# Fitting a nanobody to the helices of a DUF1476 protein

The nanobody covered a helical surface of a DUF1476 domain-containing protein from Rhizobium, where leucines, alanines and a tryptophan lay among charged side chains.

Target sequence: MTSLDDRRRALEDKYILDFERSLKVRARRNRLLAEWVAAAIGRNDVDAYVNEVVATAITSPGDANLLQKIRADFSAAGRAADEALLREKMHDLMYLAAEAMEREDATQS

Starting nanobody: QLQLVESGGGLVQAGGSMRLSCAASRNDFIYRMGWHRQAPGKQRELVAKIVLGVTDYADSVKGRFTISRDNTKNTVYLQMNSLKVEDTAVYYCAAYDLSTNKDYWGQGTQVTVSS

In silico complex, binder last:
């Protein structure tokens, strides 16, 4: 009885920690992506642009709204968005953000 | 943690060229590298940066300065051509390290452009 309750609580705690970590990794990915895009489109106000990207990202659990904003921002800057490159960066930056967070945790131990 | 060491500064005549170098103590997880400068009595300003192969420049240096990064040598360069007196400043190397989530700065190197 108590052993089963302890195991259930442990699984719920792990799920909450995994979810919180996934949100942090995605948020970090979005900030990295925004910085890269800002450089590509010539936005000198990088902090402001990062805030725009973050605000868009939290409107949807998926990446569709984020991609739509980035396409529009490239167009507004008079530059063509490379769809394949954008999707590749989003994919690669997710792994980079996760790996960097692991390294950050180890450095602070 | 991350150490950045600038070199290449000095005195140069207006119209001349100079190349700055910045060596990083490691290369992995360095997301952004760049150069800033600070003239006496002025605030530090971005000169050039490189983010995953994408370069960006201050308007005042476009067409005259070129940033490049050699990942095999953990080094970033700033090639400065057609130098002007107003380019006189201390130039700082900067890097953003993802593994610590911190920006790091070098000690600075003086560039003086004489008329």
């Amino acid at each position: 009885m108590t052993s089963l309750d302890d195991r259930r609580r442990a699984l719920e705690d792990k799920y909450i920690l995994d979810f919180e970590r996934s949100l942090k990794v995605r948020a970090r990915r979005n900030r990295l992506l925004a910085e890269w895009v800002a450089a590509a489109i010539g936005r000198n106000d990088v902090d402001a642009y990062v805030n725009e990207v973050v605000a868009t990202a939290i409107t949807s659990p998926g990446d569709a709204n984020l991609l739509q904003k980035i396409r529009a921002d490239f167009s507004a800057a008079g530059r063509a968005a490379d769809e394949a490159l954008l999707r590749e960066k989003m994919h690669d930056l997710m792994y980079l953000a996760a790996e960097a967070m692991e390294r950050e945790d180890a450095t602070q131990s | 943690q991350l150490q950045l060491v600038e070199s290449g500064g000095g005195l140069v005549q207006a119209g001349g060229s100079m190349r700055l170098s910045c060596a990083a103590s490691r290369n992995d997880f360095i997301y952004r590298m760049g150069w800033h400068r600070q003239a006496p009595g002025k605030q530090r300003e971005l000169v050039a940066k490189i983010v995953l192969g994408v370069t960006d420049y201050a308007d005042s240096v476009k067409g005259r300065f070129t940033i490049s990064r050699d990942n095999t040598k953990n080094t970033v360069y700033l090639q400065m051509n057609s130098l002007k007196v107003e380019d006189t400043a201390v130039y700082y190397c900067a890097a953003y390290d993802l593994s610590t989530n911190k920006d790091y700065w070098g000690q600075g190197t003086q560039v003086t452009v004489s008329s």

Residues are numbered sequentially along each chain, not by an antibody scheme. Every structure and effect on binding here was computed rather than measured. Each variant was built on the running best and compared with it.

## CDR3 and CDR1 along the helices

Y96Q, in CDR3, was classified as strongly affinity-reducing in the prediction. The binder's tyrosine had only grazed the target's R28 and L32, yet with glutamine the nanobody could not be placed reliably. Such light contacts did not explain the loss.

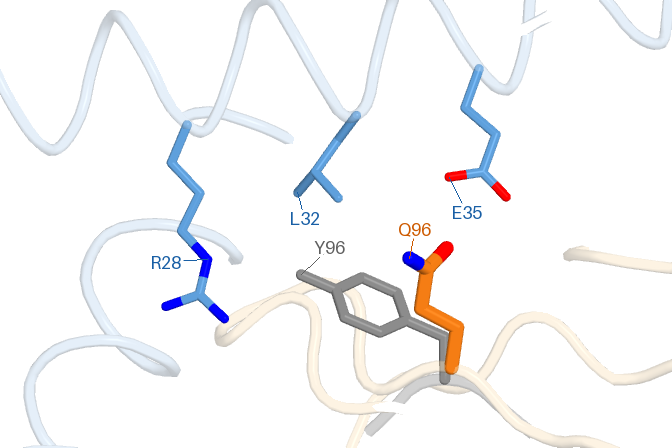
Y96Q overlaid on the earlier pose, with the old side chain gray, the new one orange, and target R28, L32 and E35 blue. The close-ups each come from a single predicted structure, whose polar contacts are dashed; some don't hold up in repeat predictions, and the text doesn't count them.

Per the model, N101R probably lowered affinity sharply. The CDR3 asparagine had rested against the target's R28, and the variant had no dependable pose. A longer, positive side chain may have crowded or repelled that arginine.

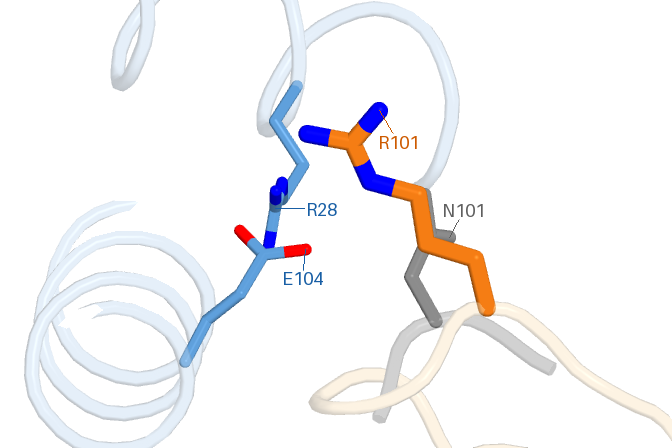
N101R beside target R28 and E104.

With F29H, in CDR1, predicted binding ranked far below the running best. Phenylalanine had lain against the target's L96, E99, A100 and R103. No convincing complex formed with histidine, perhaps because it gave up nonpolar surface without offering a complementary charge.

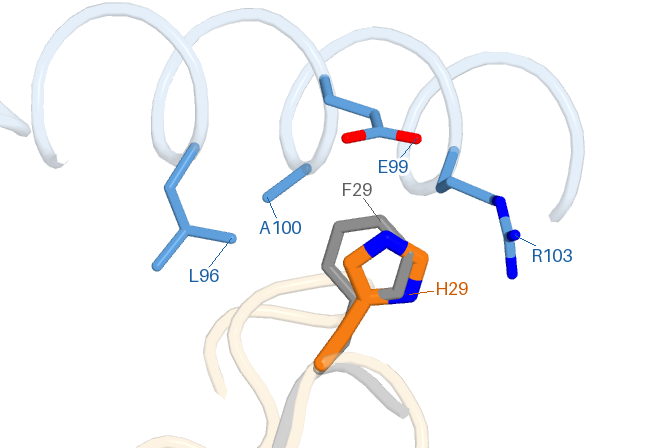
F29H on the earlier pose, near target L96, E99, A100 and R103.

Next came Y31N with L98G, and predicted affinity worsened greatly. The binder's Y31 had hydrogen-bonded to the backbone of target L32 and touched L32, E35 and L93. Its L98 had contacted target L32, L96 and A100, with a backbone hydrogen bond to R28. Shrinking both left the pose uncertain, and either could have been responsible.

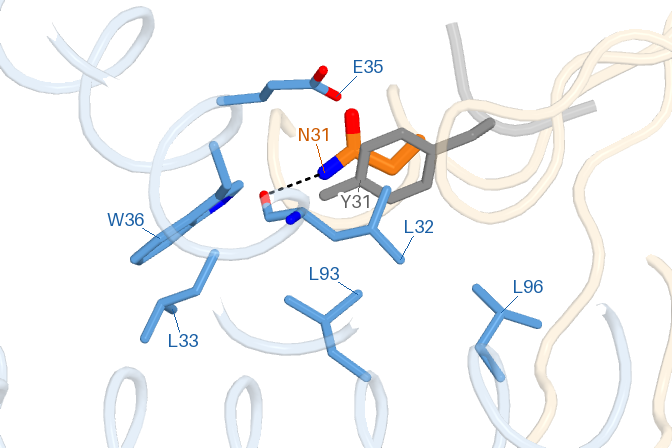
Y31N among target L32, E35, W36 and L93.

## CDR2 and the neighboring helix face

D56V, in CDR2, was classified as affinity-enhancing in the prediction and became the running best. Aspartate had only brushed the target's A39 and N44, whereas valine settled against A39. A small hydrophobic side chain plausibly suited alanine's methyl group better than a carboxylate did.

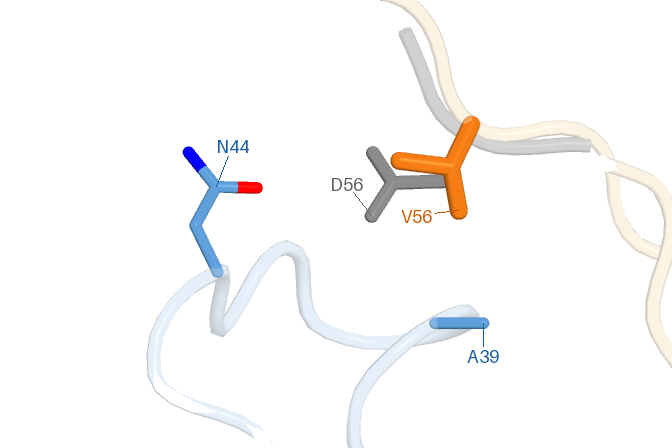
D56V beside target A39 and N44.

According to the model, R32Y probably cut affinity severely. The CDR1 arginine had leaned on the target's E35 and formed a salt bridge with it. Neutral tyrosine could not supply that charge pairing, which may be why no reliable pose emerged.

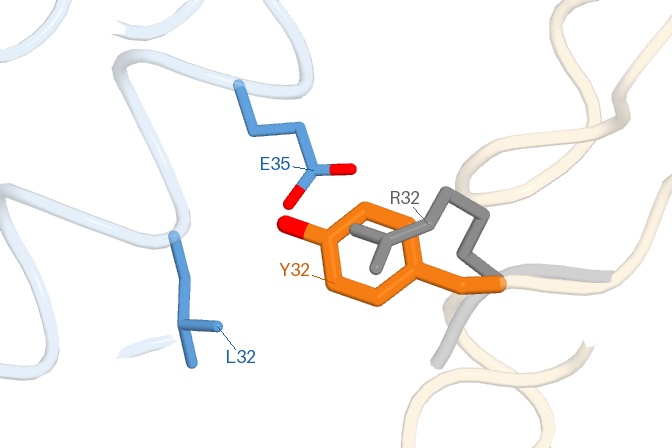
R32Y on the earlier pose, near target L32 and E35.

With L98S, the nanobody was expected to bind far less well than the running best. The CDR3 leucine had touched target L32 and L96 while its backbone bonded to R28. Serine left the placement unresolved, suggesting that the hydrophobic side chain mattered in its own right.

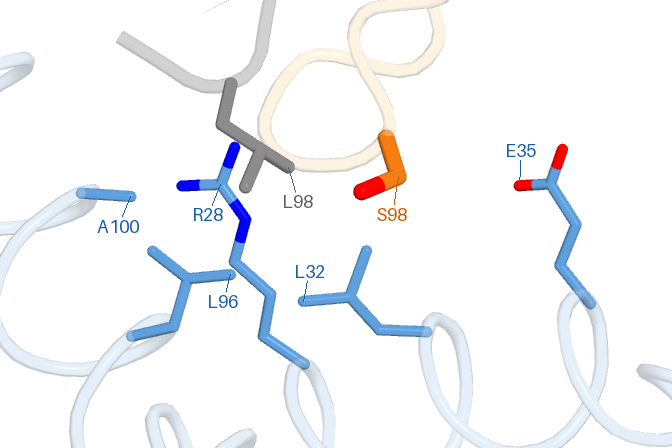
L98S on the earlier pose, near target R28, L32 and L96.

L52F and S99R were tried together, and computed affinity fell steeply. The binder's L52 had nestled against target W36 and L93, and its S99 against R103. The variant had no trustworthy pose. Added bulk in CDR2 or repulsion between arginines at CDR3 could each account for that.

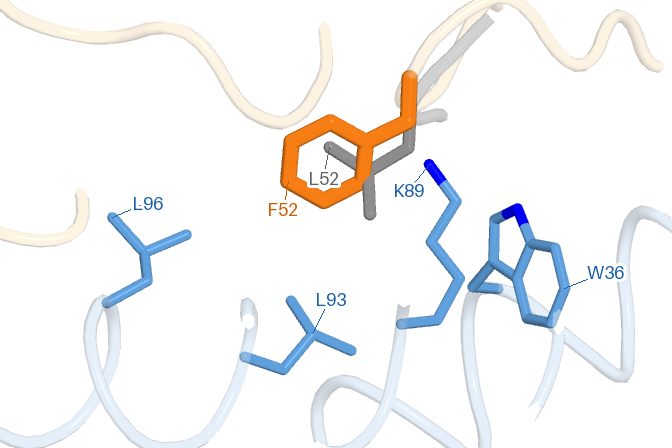
L52F on the earlier pose, near target W36, K89 and L93.

## The leucine patch and its charged rim

Y31L with Y96D was classified as strongly affinity-reducing by the model. The binder lost the ring and hydroxyl of Y31, which had engaged target L32, E35 and L93, along with the Y96 ring that skimmed target R28 and L32. No clear binding mode remained, and the two effects could not be separated.

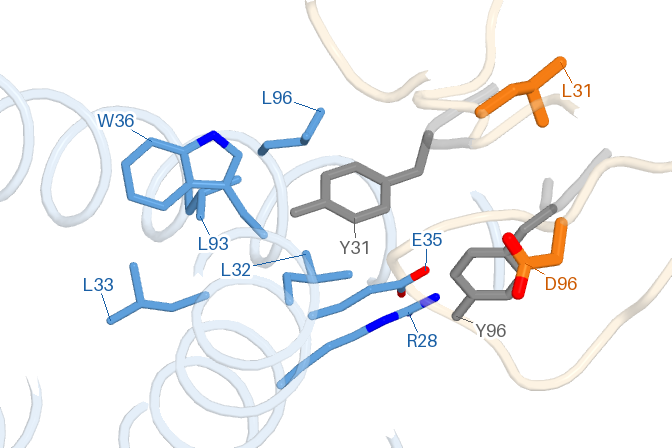
Y31L and Y96D on the earlier pose, near target R28, L32, E35 and L93.

Per the model, F29E with L52D probably boosted affinity greatly, and this variant became the running best. The binder's E29 gave up phenylalanine's broad contact but stayed against target R103 and formed a salt bridge with it, despite the like charge of target E99 nearby. Its D52 exchanged contact with target W36 and L93 for a salt bridge to K89.

Elsewhere, the binder's Y96 gained a hydrogen bond to target R28, and its Y31 lost contact with target E35. Matching the target's positive charges appeared to outweigh the lost hydrophobic contact, although neither mutation could be credited alone.

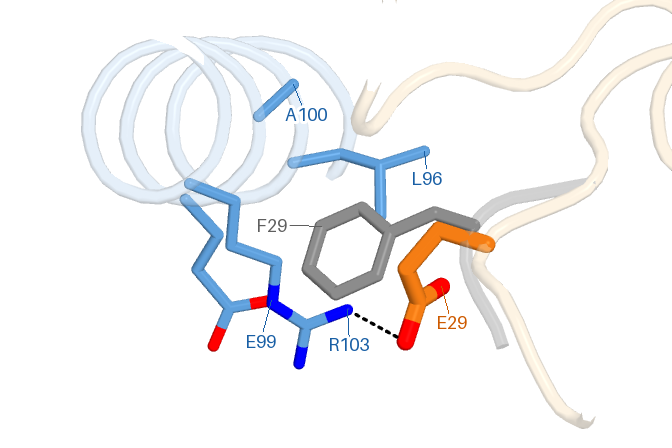
F29E beside target L96, E99, A100 and R103.

With Y31R, modelled binding ranked far below the new running best. Tyrosine had still lain against target L32 and L93 and bonded to the L32 backbone. Arginine gave no settled pose, plausibly because its charge was poorly accommodated among leucines.

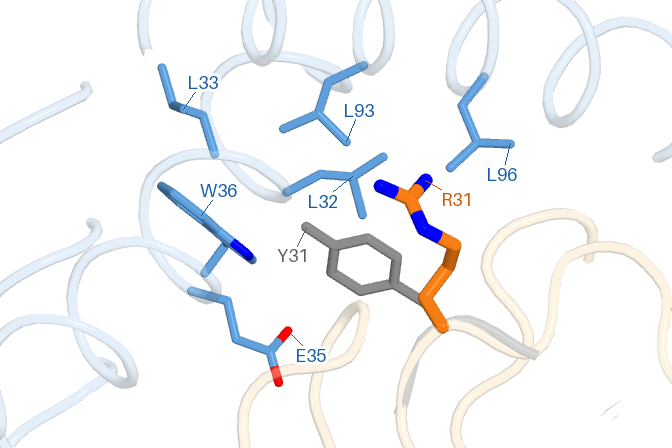
Y31R on the earlier pose, near target L32, W36 and L93.

Y31F and D52N followed together, and predicted affinity worsened markedly. Both roughly preserved shape, but one removed the hydroxyl available to the target's L32 backbone and the other removed the charge paired with target K89. The pose became unreliable, suggesting that at least one of these polar interactions mattered.

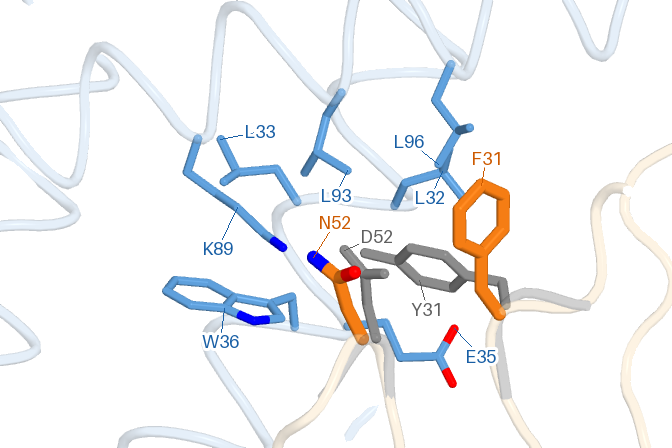
Y31F and D52N on the earlier pose, near target L32, W36, K89 and L93.

## Around target R28, E35 and R103

The prediction classed Y96R as strongly affinity-reducing. The binder's tyrosine had been hydrogen-bonded to target R28, and no credible complex was found without it. Arginine probably replaced that bond with a meeting of positive charges.

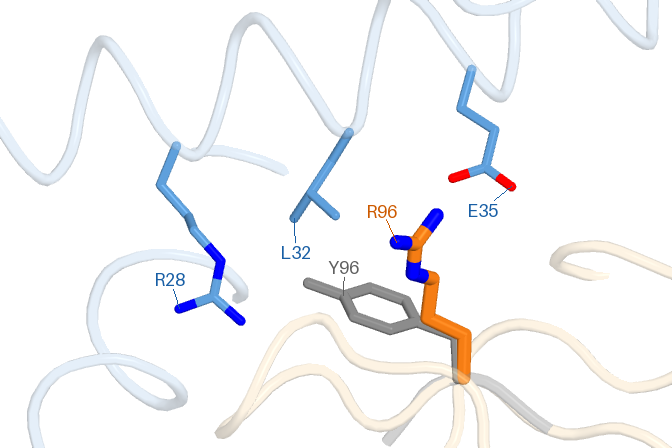
Y96R on the earlier pose, near target R28, L32 and E35.

In the model, V51E with S99Q probably lowered affinity by a wide margin. The binder's V51 had sat against target E35 and A39, and its S99 against R103. The variant could not be positioned with confidence. Glutamate may have repelled target E35, or glutamine may have been too large.

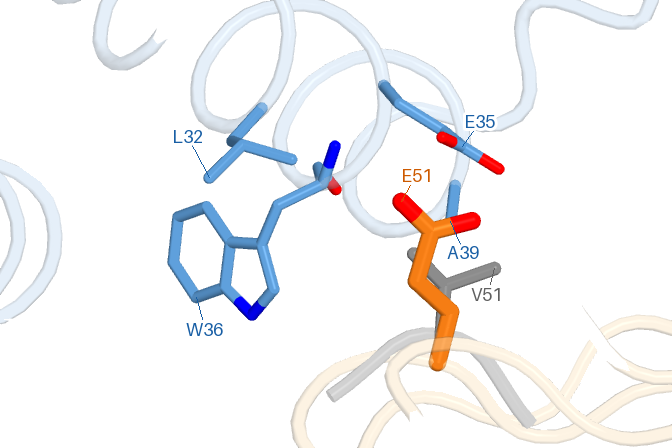
V51E on the earlier pose, near target E35, W36 and A39.

With R32P, expected binding fell far short of the running best, and the pose was again uncertain. Like tyrosine before it, proline could not form the salt bridge to target E35, and it may also have strained the binder's backbone.

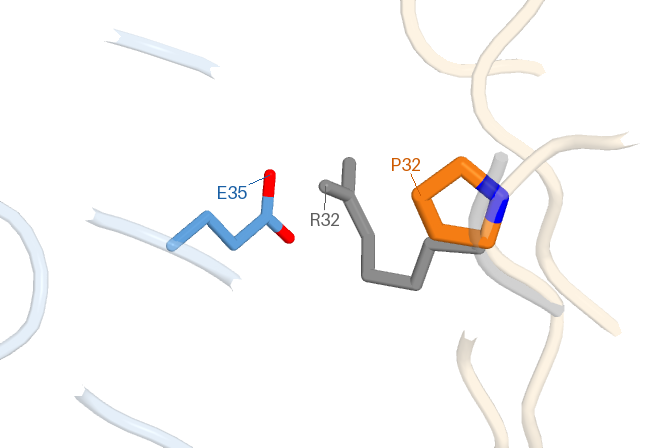
R32P on the earlier pose, near target E35.

N101S was tried, and predicted affinity worsened. Serine made a hydrogen bond to target R28, where asparagine had simply rested against it, but the binder's Y96 lost its own bond to that arginine. The new bond apparently did not repay what was lost.

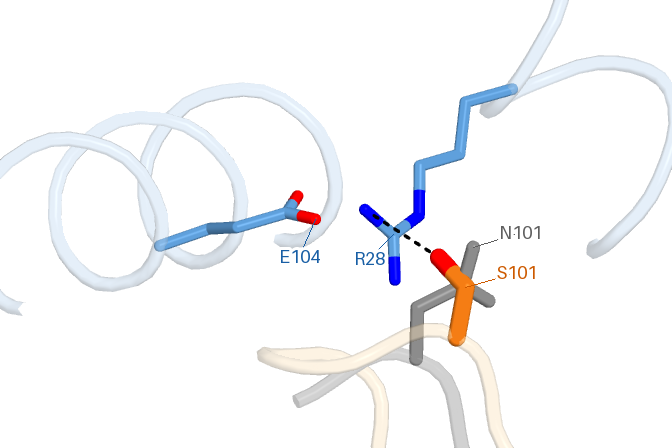
N101S beside target R28 and E104.

Y96F with N101P was computed to be strongly affinity-reducing. Both CDR3 residues had engaged target R28, Y96 by a hydrogen bond and N101 by close contact. No dependable pose remained, whether because of the missing hydroxyl, proline's constraint on the loop, or both.

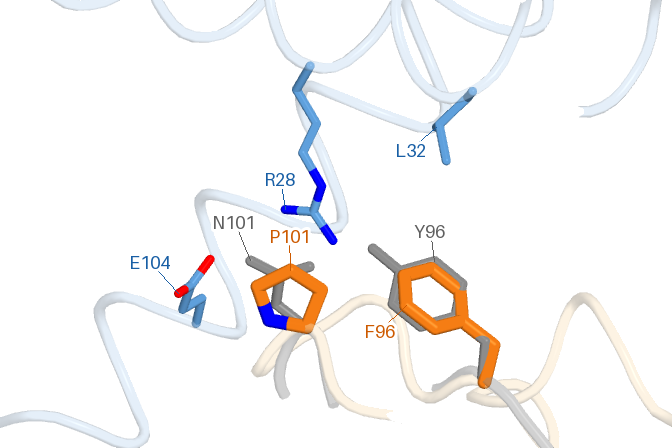
Y96F and N101P on the earlier pose, near target R28, L32 and E104.

Per the model, E29R probably reduced affinity drastically. The new arginine still touched target R103, but like charges now stood where the salt bridge had been. This supported the idea that charge pairing with R103 mattered at this CDR1 position.

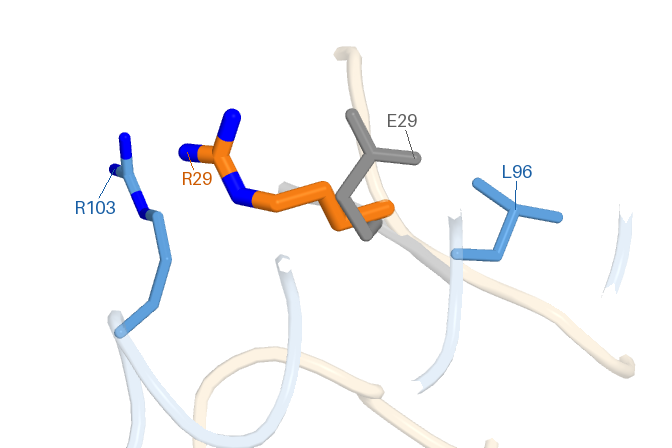
E29R beside target L96 and R103.

## The interface as a whole

The best design carried F29E, L52D and D56V. It ranked far above the starting nanobody in predicted binding, and its interface was modelled with moderate confidence.

Final sequence: QLQLVESGGGLVQAGGSMRLSCAASRNDEIYRMGWHRQAPGKQRELVAKIVDGVTVYADSVKGRFTISRDNTKNTVYLQMNSLKVEDTAVYYCAAYDLSTNKDYWGQGTQVTVSS

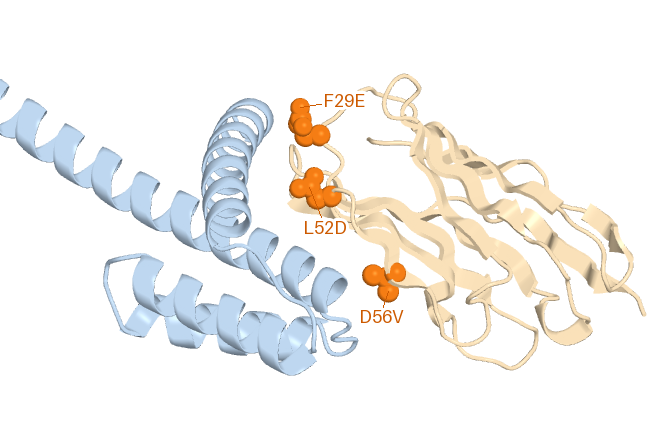
The final complex, with the target pale blue, the binder pale orange, and the side chains changed by F29E, L52D and D56V as orange spheres.

The predictions favored a binder that answered the target's charges: E29 opposite target R103, D52 opposite K89 and R32 opposite E35, with the two acids introduced only as a pair. They also favored keeping the binder's Y31 and L98 against target L32, and small hydrophobic side chains at binder positions 51, 54 and 56 around target A39, though position 54 was never varied. In CDR3, the preferred arrangement had a hydrogen-bonding Y96 and N101 beside target R28, and a small S99 against target R103.

The changes to avoid, by the same predictions, were placing arginine opposite the target's arginines, removing the positive charge facing target E35, shrinking the binder's L98 and replacing its tyrosines at positions 31 and 96.